Mutational Analysis of an Antibody Fv Against a DUF3168 Protein

The target is a DUF3168 domain-containing protein from Thermaceae.

Target sequence: MASLQAAALRQFYAALETYPPLVALTGHVPGATSLGAGARIIGDSVRLRPHPIPGVVLGLGNRNQGGKATTHEALRDWEISLLVWAEDVFQAAEIAEAVEDFCSLARWETGPVRQAQWVSSQQMELSQDQEYISVLITVRLRIA

Starting Fv, each chain numbered sequentially: VH: QITLKESGPTLVKPTQTLTLTCTVSGFSRNKVIIHWIRQPPGKALEWLGVIYTKRFRAYNAAFMSRLTITKDNSKNQVVLTMNNMDPVDTATYYCARQGVVIKGFDYWGQGTLVTVSS VL: DIQMTQSPSSLSASVGDRVTITCKASQDIYSRLAWYQQKPGKAPKLLIYDASTRYTGVPDRFSGSGYGTDFTFTISSLQPEDIATYFCQQSSAYSTTFGQGTKLEIK

All structures and effects on binding are computed, not measured by experiment.

Trial 1. The mutations are heavy-chain T53D and R55L with light-chain Y49N, and the predicted hold on the target is far looser. In the starting design, heavy-chain T53 rests against target D101 and R55 forms salt bridges with E97 and D101, while light-chain Y49 only grazes target T110. The variant cannot be placed reliably, but trading positive charge for negative beside this acidic patch is plausibly costly. The starting design remains the incumbent.

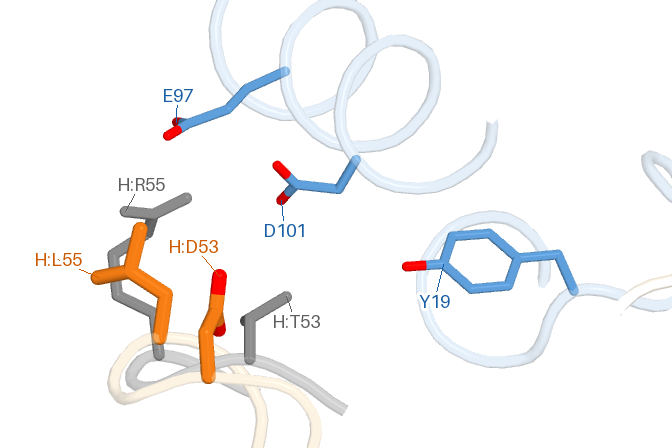
Heavy-chain R55L and T53D are overlaid on the earlier pose near target E97 and D101, with old side chains gray, new ones orange and target residues blue. Throughout, dashed lines are the polar contacts of just the one model drawn; the discussion ignores those that don't recur across predictions.

Trial 2. With heavy-chain I33W, Y52W and K103S, the Fv is predicted to bind much more loosely. Originally I33 contacts target L105, Y52 covers P20 and P21, and K103 hydrogen-bonds to T18 and the A14 backbone. No dependable pose emerges, so crowding by the tryptophans and lost hydrogen bonds are only possible causes.

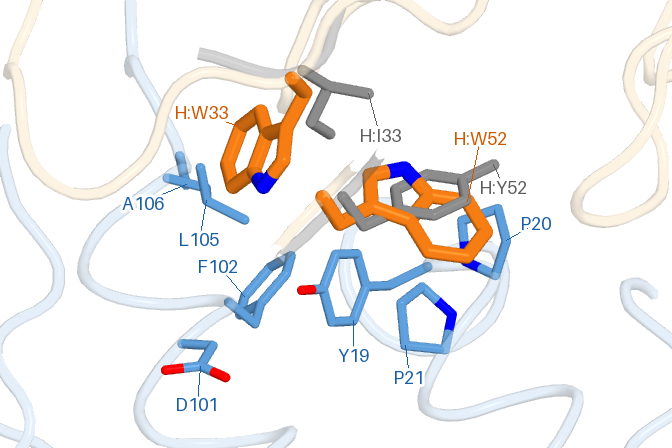
Heavy-chain I33W and Y52W are overlaid on the earlier pose near target P20, P21 and L105.

Trial 3. The heavy-chain N30P, R97K and I102T form is expected to grip less tightly. In the incumbent, N30 makes no steady contact, I102 leans on target E109, and R97 pairs with E109 while lying near the like-charged target R107. The new contacts are too uncertain to explain the loss.

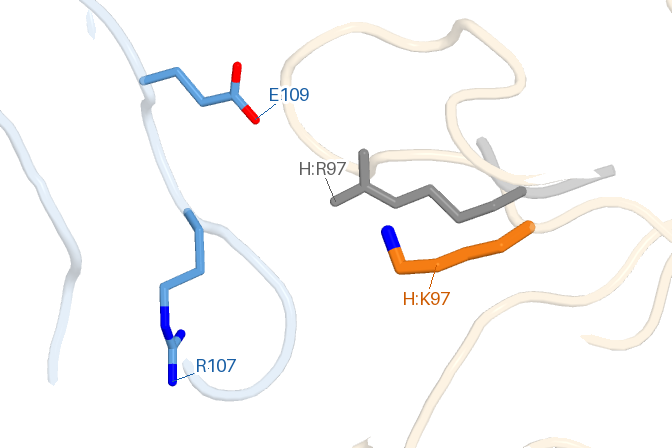
Heavy-chain R97K appears with target R107 and E109.

Trial 4. For heavy-chain K31N and Q98M with light-chain R32W, predicted binding improves, and this variant becomes the incumbent. Light-chain R32 scarcely reaches target P30, whereas W32 lies against T18, P30 and G31. Heavy-chain N31 keeps the contact with target L105, and M98 gives up a marginal one with P20. A broad indole ring suits a proline and glycine surface, making it the likeliest contributor, although its effect is not isolated.

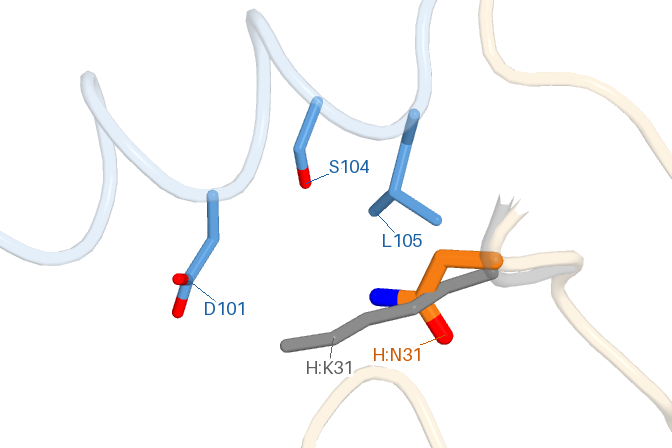
Heavy-chain K31N appears with target D101, S104 and L105.

Trial 5. Modelled engagement by the heavy-chain T53N and V101F variant wanes sharply. Beforehand, T53 touches target D101 and V101 sits against W108. Phenylalanine may be too large beside that target loop, but no trustworthy pose is available to check this.

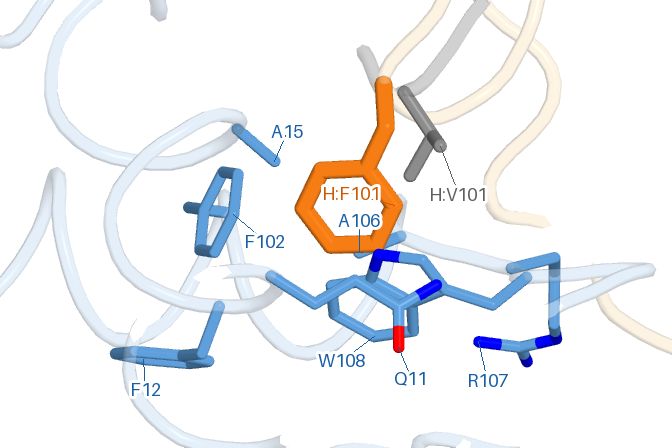
Heavy-chain V101F is overlaid on the earlier pose near target A106, R107 and W108.

Trial 6. Heavy-chain K103V with light-chain Y94R gives a binder predicted to be looser than the incumbent. K103 lies along target T18 and hydrogen-bonds to it, whereas the short, nonpolar valine hardly reaches it. Likewise, R94 retains little of the tyrosine's contact with target A24. Either loss could account for the result.

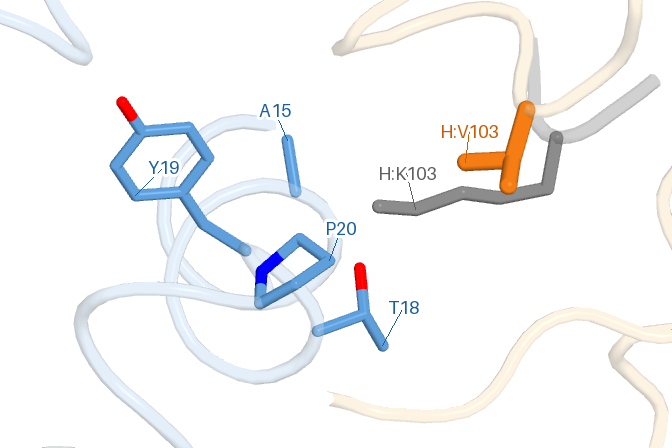
Heavy-chain K103V appears with target A15 and T18.

Trial 7. The mutations are heavy-chain T53K with light-chain Y30F and Y94M, and the computed hold is about the same. Heavy-chain K53 adds a salt bridge to target D101. Light-chain F30 keeps target V29 but loses P30 and G31, and light-chain M94 meets P20 and P21 instead of A24. Elsewhere, heavy-chain Y52 gains target Y19, and heavy-chain F56 exchanges A24 for L25. Gains and losses may cancel, and the incumbent stays.

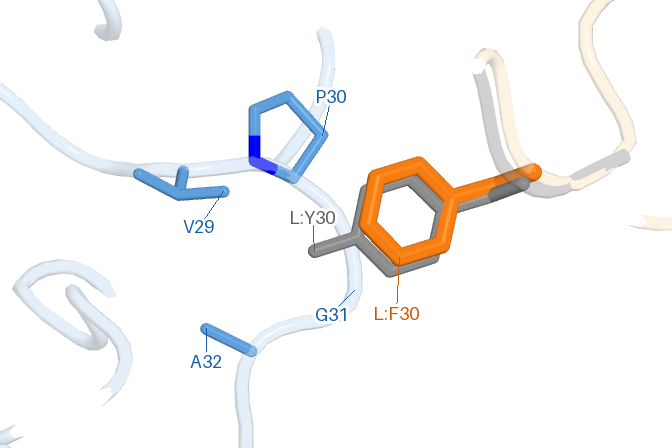
Light-chain Y30F appears with target V29, P30 and G31.

Trial 8. With heavy-chain N31Y and Y52L and light-chain Y94W, the Fv is expected to bind far more loosely. The original residues contact target L105, the P20 and P21 pair, and A24, respectively. Two side chains grow while the ring over the prolines disappears, but the variant's placement is too doubtful to separate these effects.

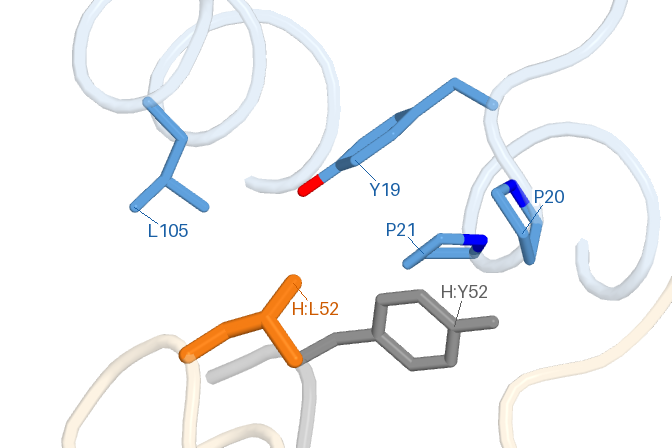
Heavy-chain Y52L appears with target P20 and P21.

Trial 9. The heavy-chain N30L, Y52R and F56Y form is predicted to grip much less tightly. N30 has no stable partner in the incumbent, while Y52 and F56 together cover target P20, P21 and A24. A charged arginine probably suits this nonpolar patch poorly, though the new arrangement is unresolved.

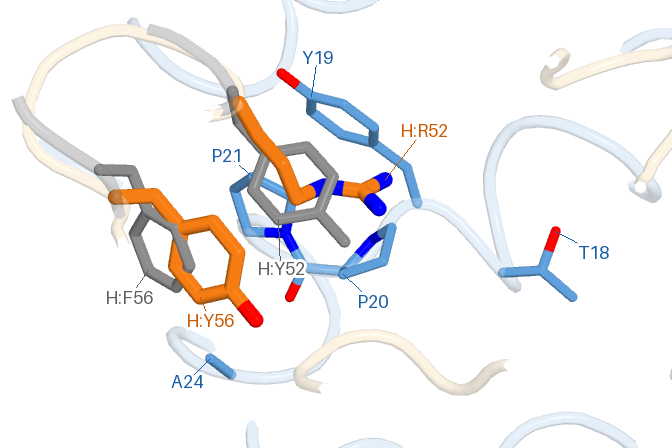
Heavy-chain Y52R and F56Y are overlaid on the earlier pose near target P20, P21 and A24.

Trial 10. For the heavy-chain Y52L and F56M variant, computed binding deteriorates. L52 still touches target P20 and P21, M56 keeps P21 while shifting from A24 to L25, and heavy-chain T53 gains P21. Since contact survives, the loss suggests that flat aromatic rings fit these prolines better than aliphatic chains do.

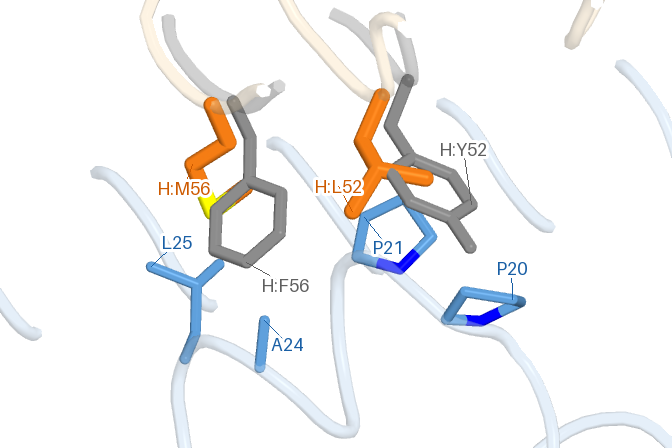
Heavy-chain F56M and Y52L appear near target P20, P21, A24 and L25, with the old binder overlaid on the new pose.

Trial 11. Predicted engagement falls steeply with heavy-chain Y52N and light-chain Y94N. In the incumbent, the first tyrosine covers target P20 and P21 and the second covers A24. Small, polar asparagines would presumably leave this surface exposed, but the model settles on no reliable complex.

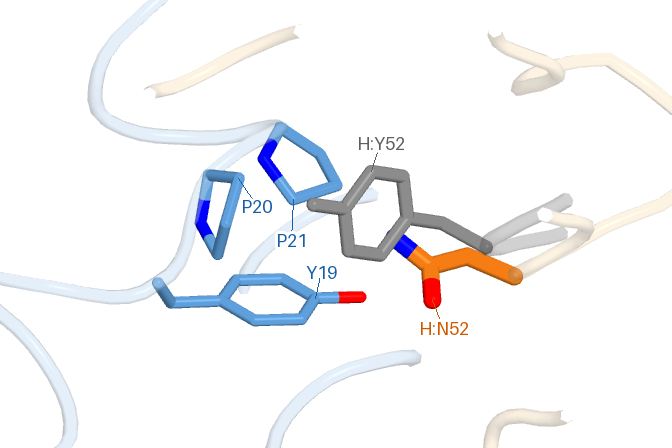
Heavy-chain Y52N appears with target Y19, P20 and P21.

Trial 12. Heavy-chain T53R, R55K and V100W give a binder modelled as looser than the incumbent. R53 adds a salt bridge to target D101 and a hydrogen bond to S104. K55 loses the arginine's bridges to target E94 and E97, although heavy-chain K54 picks up E97. W100 keeps target Y19 and F102 but trades L105 and A106 for T18 and P20, suggesting that it does not fit the valine's niche. Heavy-chain R97 and D106 also approach like charges, target R107 and E109 respectively. Together these costs apparently outweigh the new bonds.

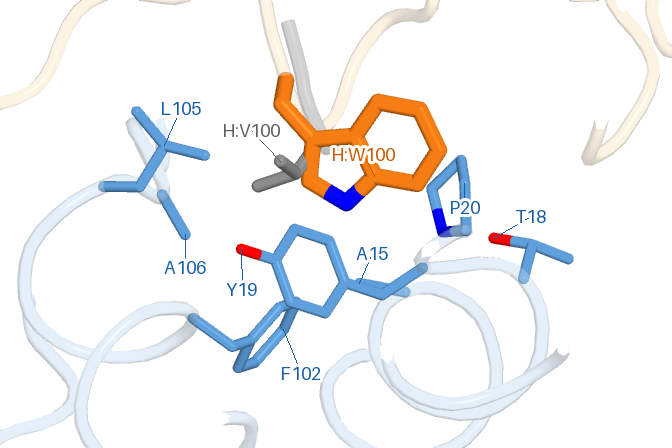
Heavy-chain V100W appears with target Y19, F102, L105 and A106.

Trial 13. The mutations are heavy-chain Y52F and V100Y with light-chain S92V, and the expected hold is far looser. In the incumbent, Y52 covers target P20 and P21, V100 nestles among target Y19, F102, L105 and A106, and S92 has no lasting contact. Tyrosine may overfill the valine's site, but without a credible pose the other mutations cannot be excluded.

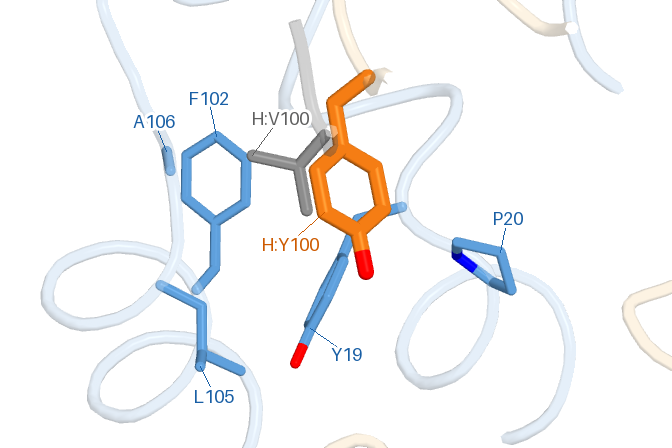
Heavy-chain V100Y appears with target Y19, F102 and L105.

Trial 14. With light-chain Y30R and A93V, the Fv is predicted to bind more tightly and becomes the incumbent. A93 has no steady contact, whereas V93 reaches target P20, V23 and P30. R30 only brushes target P30 and G31, which the tyrosine covered along with V29. Heavy-chain K103 no longer packs against target T18 but keeps a hydrogen bond. The branched valine's nonpolar contacts plausibly outweigh these losses, though neither mutation is tested alone.

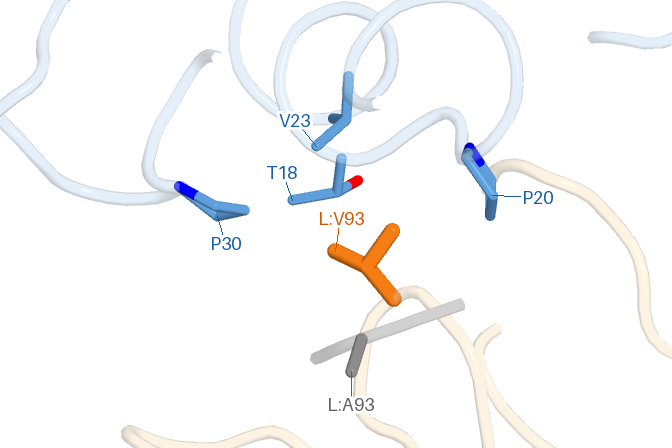
Light-chain A93V appears with target P20, V23 and P30.

Trial 15. For the heavy-chain V32Y, V100L and K103R variant, predicted binding deteriorates greatly. Each keeps its predecessor's target partners: Y32 skims L105, L100 meets Y19, F102, L105 and A106, and R103 hydrogen-bonds to T18. The contacts therefore do not explain the decline.

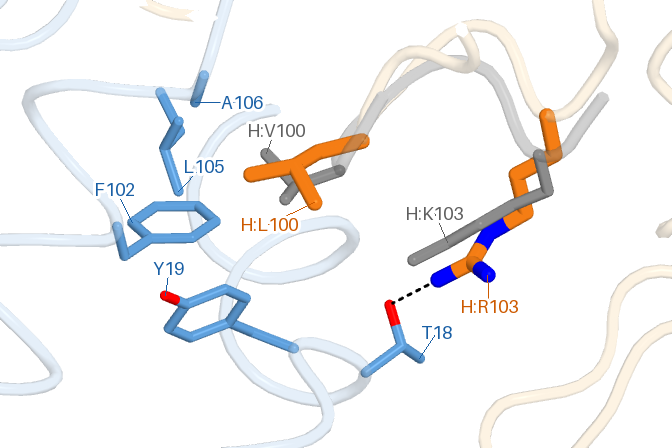
Heavy-chain V100L and K103R appear with target T18, Y19 and F102.

Trial 16. Computed engagement by the heavy-chain V100L, V101T and K103Y variant wanes sharply. In the incumbent, V100 fills its nonpolar niche, V101 lies along target A106, R107 and W108, and K103 bonds to target T18. Altered shape, added polarity and the missing amine could each matter, but the variant's position remains undetermined.

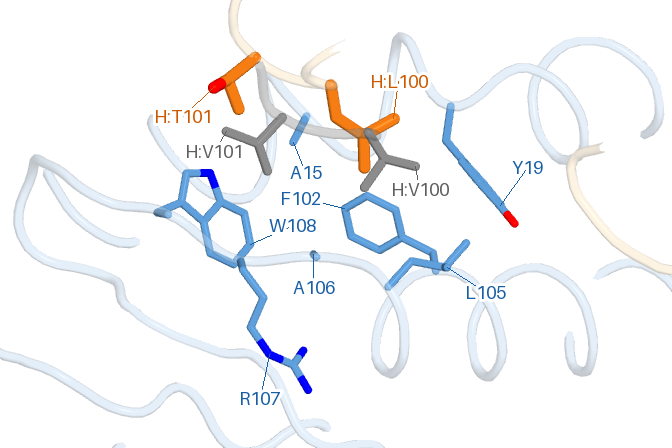
Heavy-chain V100L and V101T appear with target F102, A106 and W108.

The best design is that of trial 14, carrying heavy-chain K31N and Q98M and light-chain Y30R, R32W and A93V. It is predicted to bind far better than the starting Fv, with moderate confidence in the modelled interface.

Final sequence: VH: QITLKESGPTLVKPTQTLTLTCTVSGFSRNNVIIHWIRQPPGKALEWLGVIYTKRFRAYNAAFMSRLTITKDNSKNQVVLTMNNMDPVDTATYYCARMGVVIKGFDYWGQGTLVTVSS VL: DIQMTQSPSSLSASVGDRVTITCKASQDIRSWLAWYQQKPGKAPKLLIYDASTRYTGVPDRFSGSGYGTDFTFTISSLQPEDIATYFCQQSSVYSTTFGQGTKLEIK

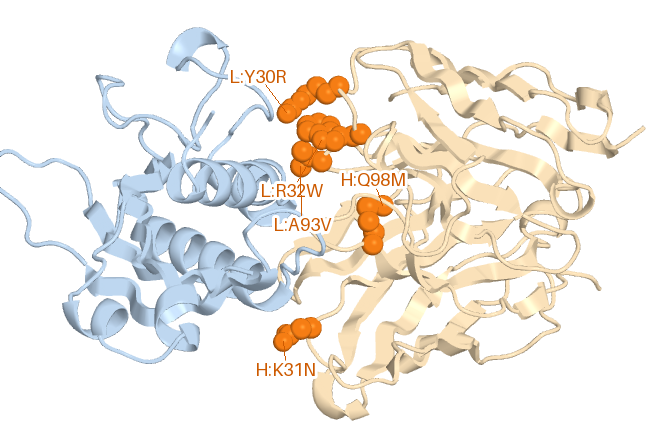
The final complex shows the target in pale blue and the binder in pale orange, with side chains that differ from the start as orange spheres.

The predictions favor close nonpolar packing bordered by a few polar bonds, although every trial combines mutations, so preferences at single positions are inferred. On the heavy chain, they favor compact valines at 100, among target Y19, F102, L105 and A106, and at 101, along A106 to W108, with I33 against target L105. Aromatic Y52 and F56 cover the target's P20 and P21, while long, basic R55 and K103 reach target E97 and T18. On the light chain, they favor a broad ring at 32 over target T18 and P30, a small branched side chain at 93 among P20, V23 and P30, and tyrosine at 94 against A24. Light-chain T56 adds a hydrogen bond to target E109.

The changes to avoid, on the same predictions, are enlarging heavy-chain V100 or V101, replacing heavy-chain Y52 or K103, and removing positive charge opposite the target's acidic patch. An extra salt bridge to target D101 brings no net predicted gain in either variant that forms it, whereas both improvements accompany new light-chain packing around target P30.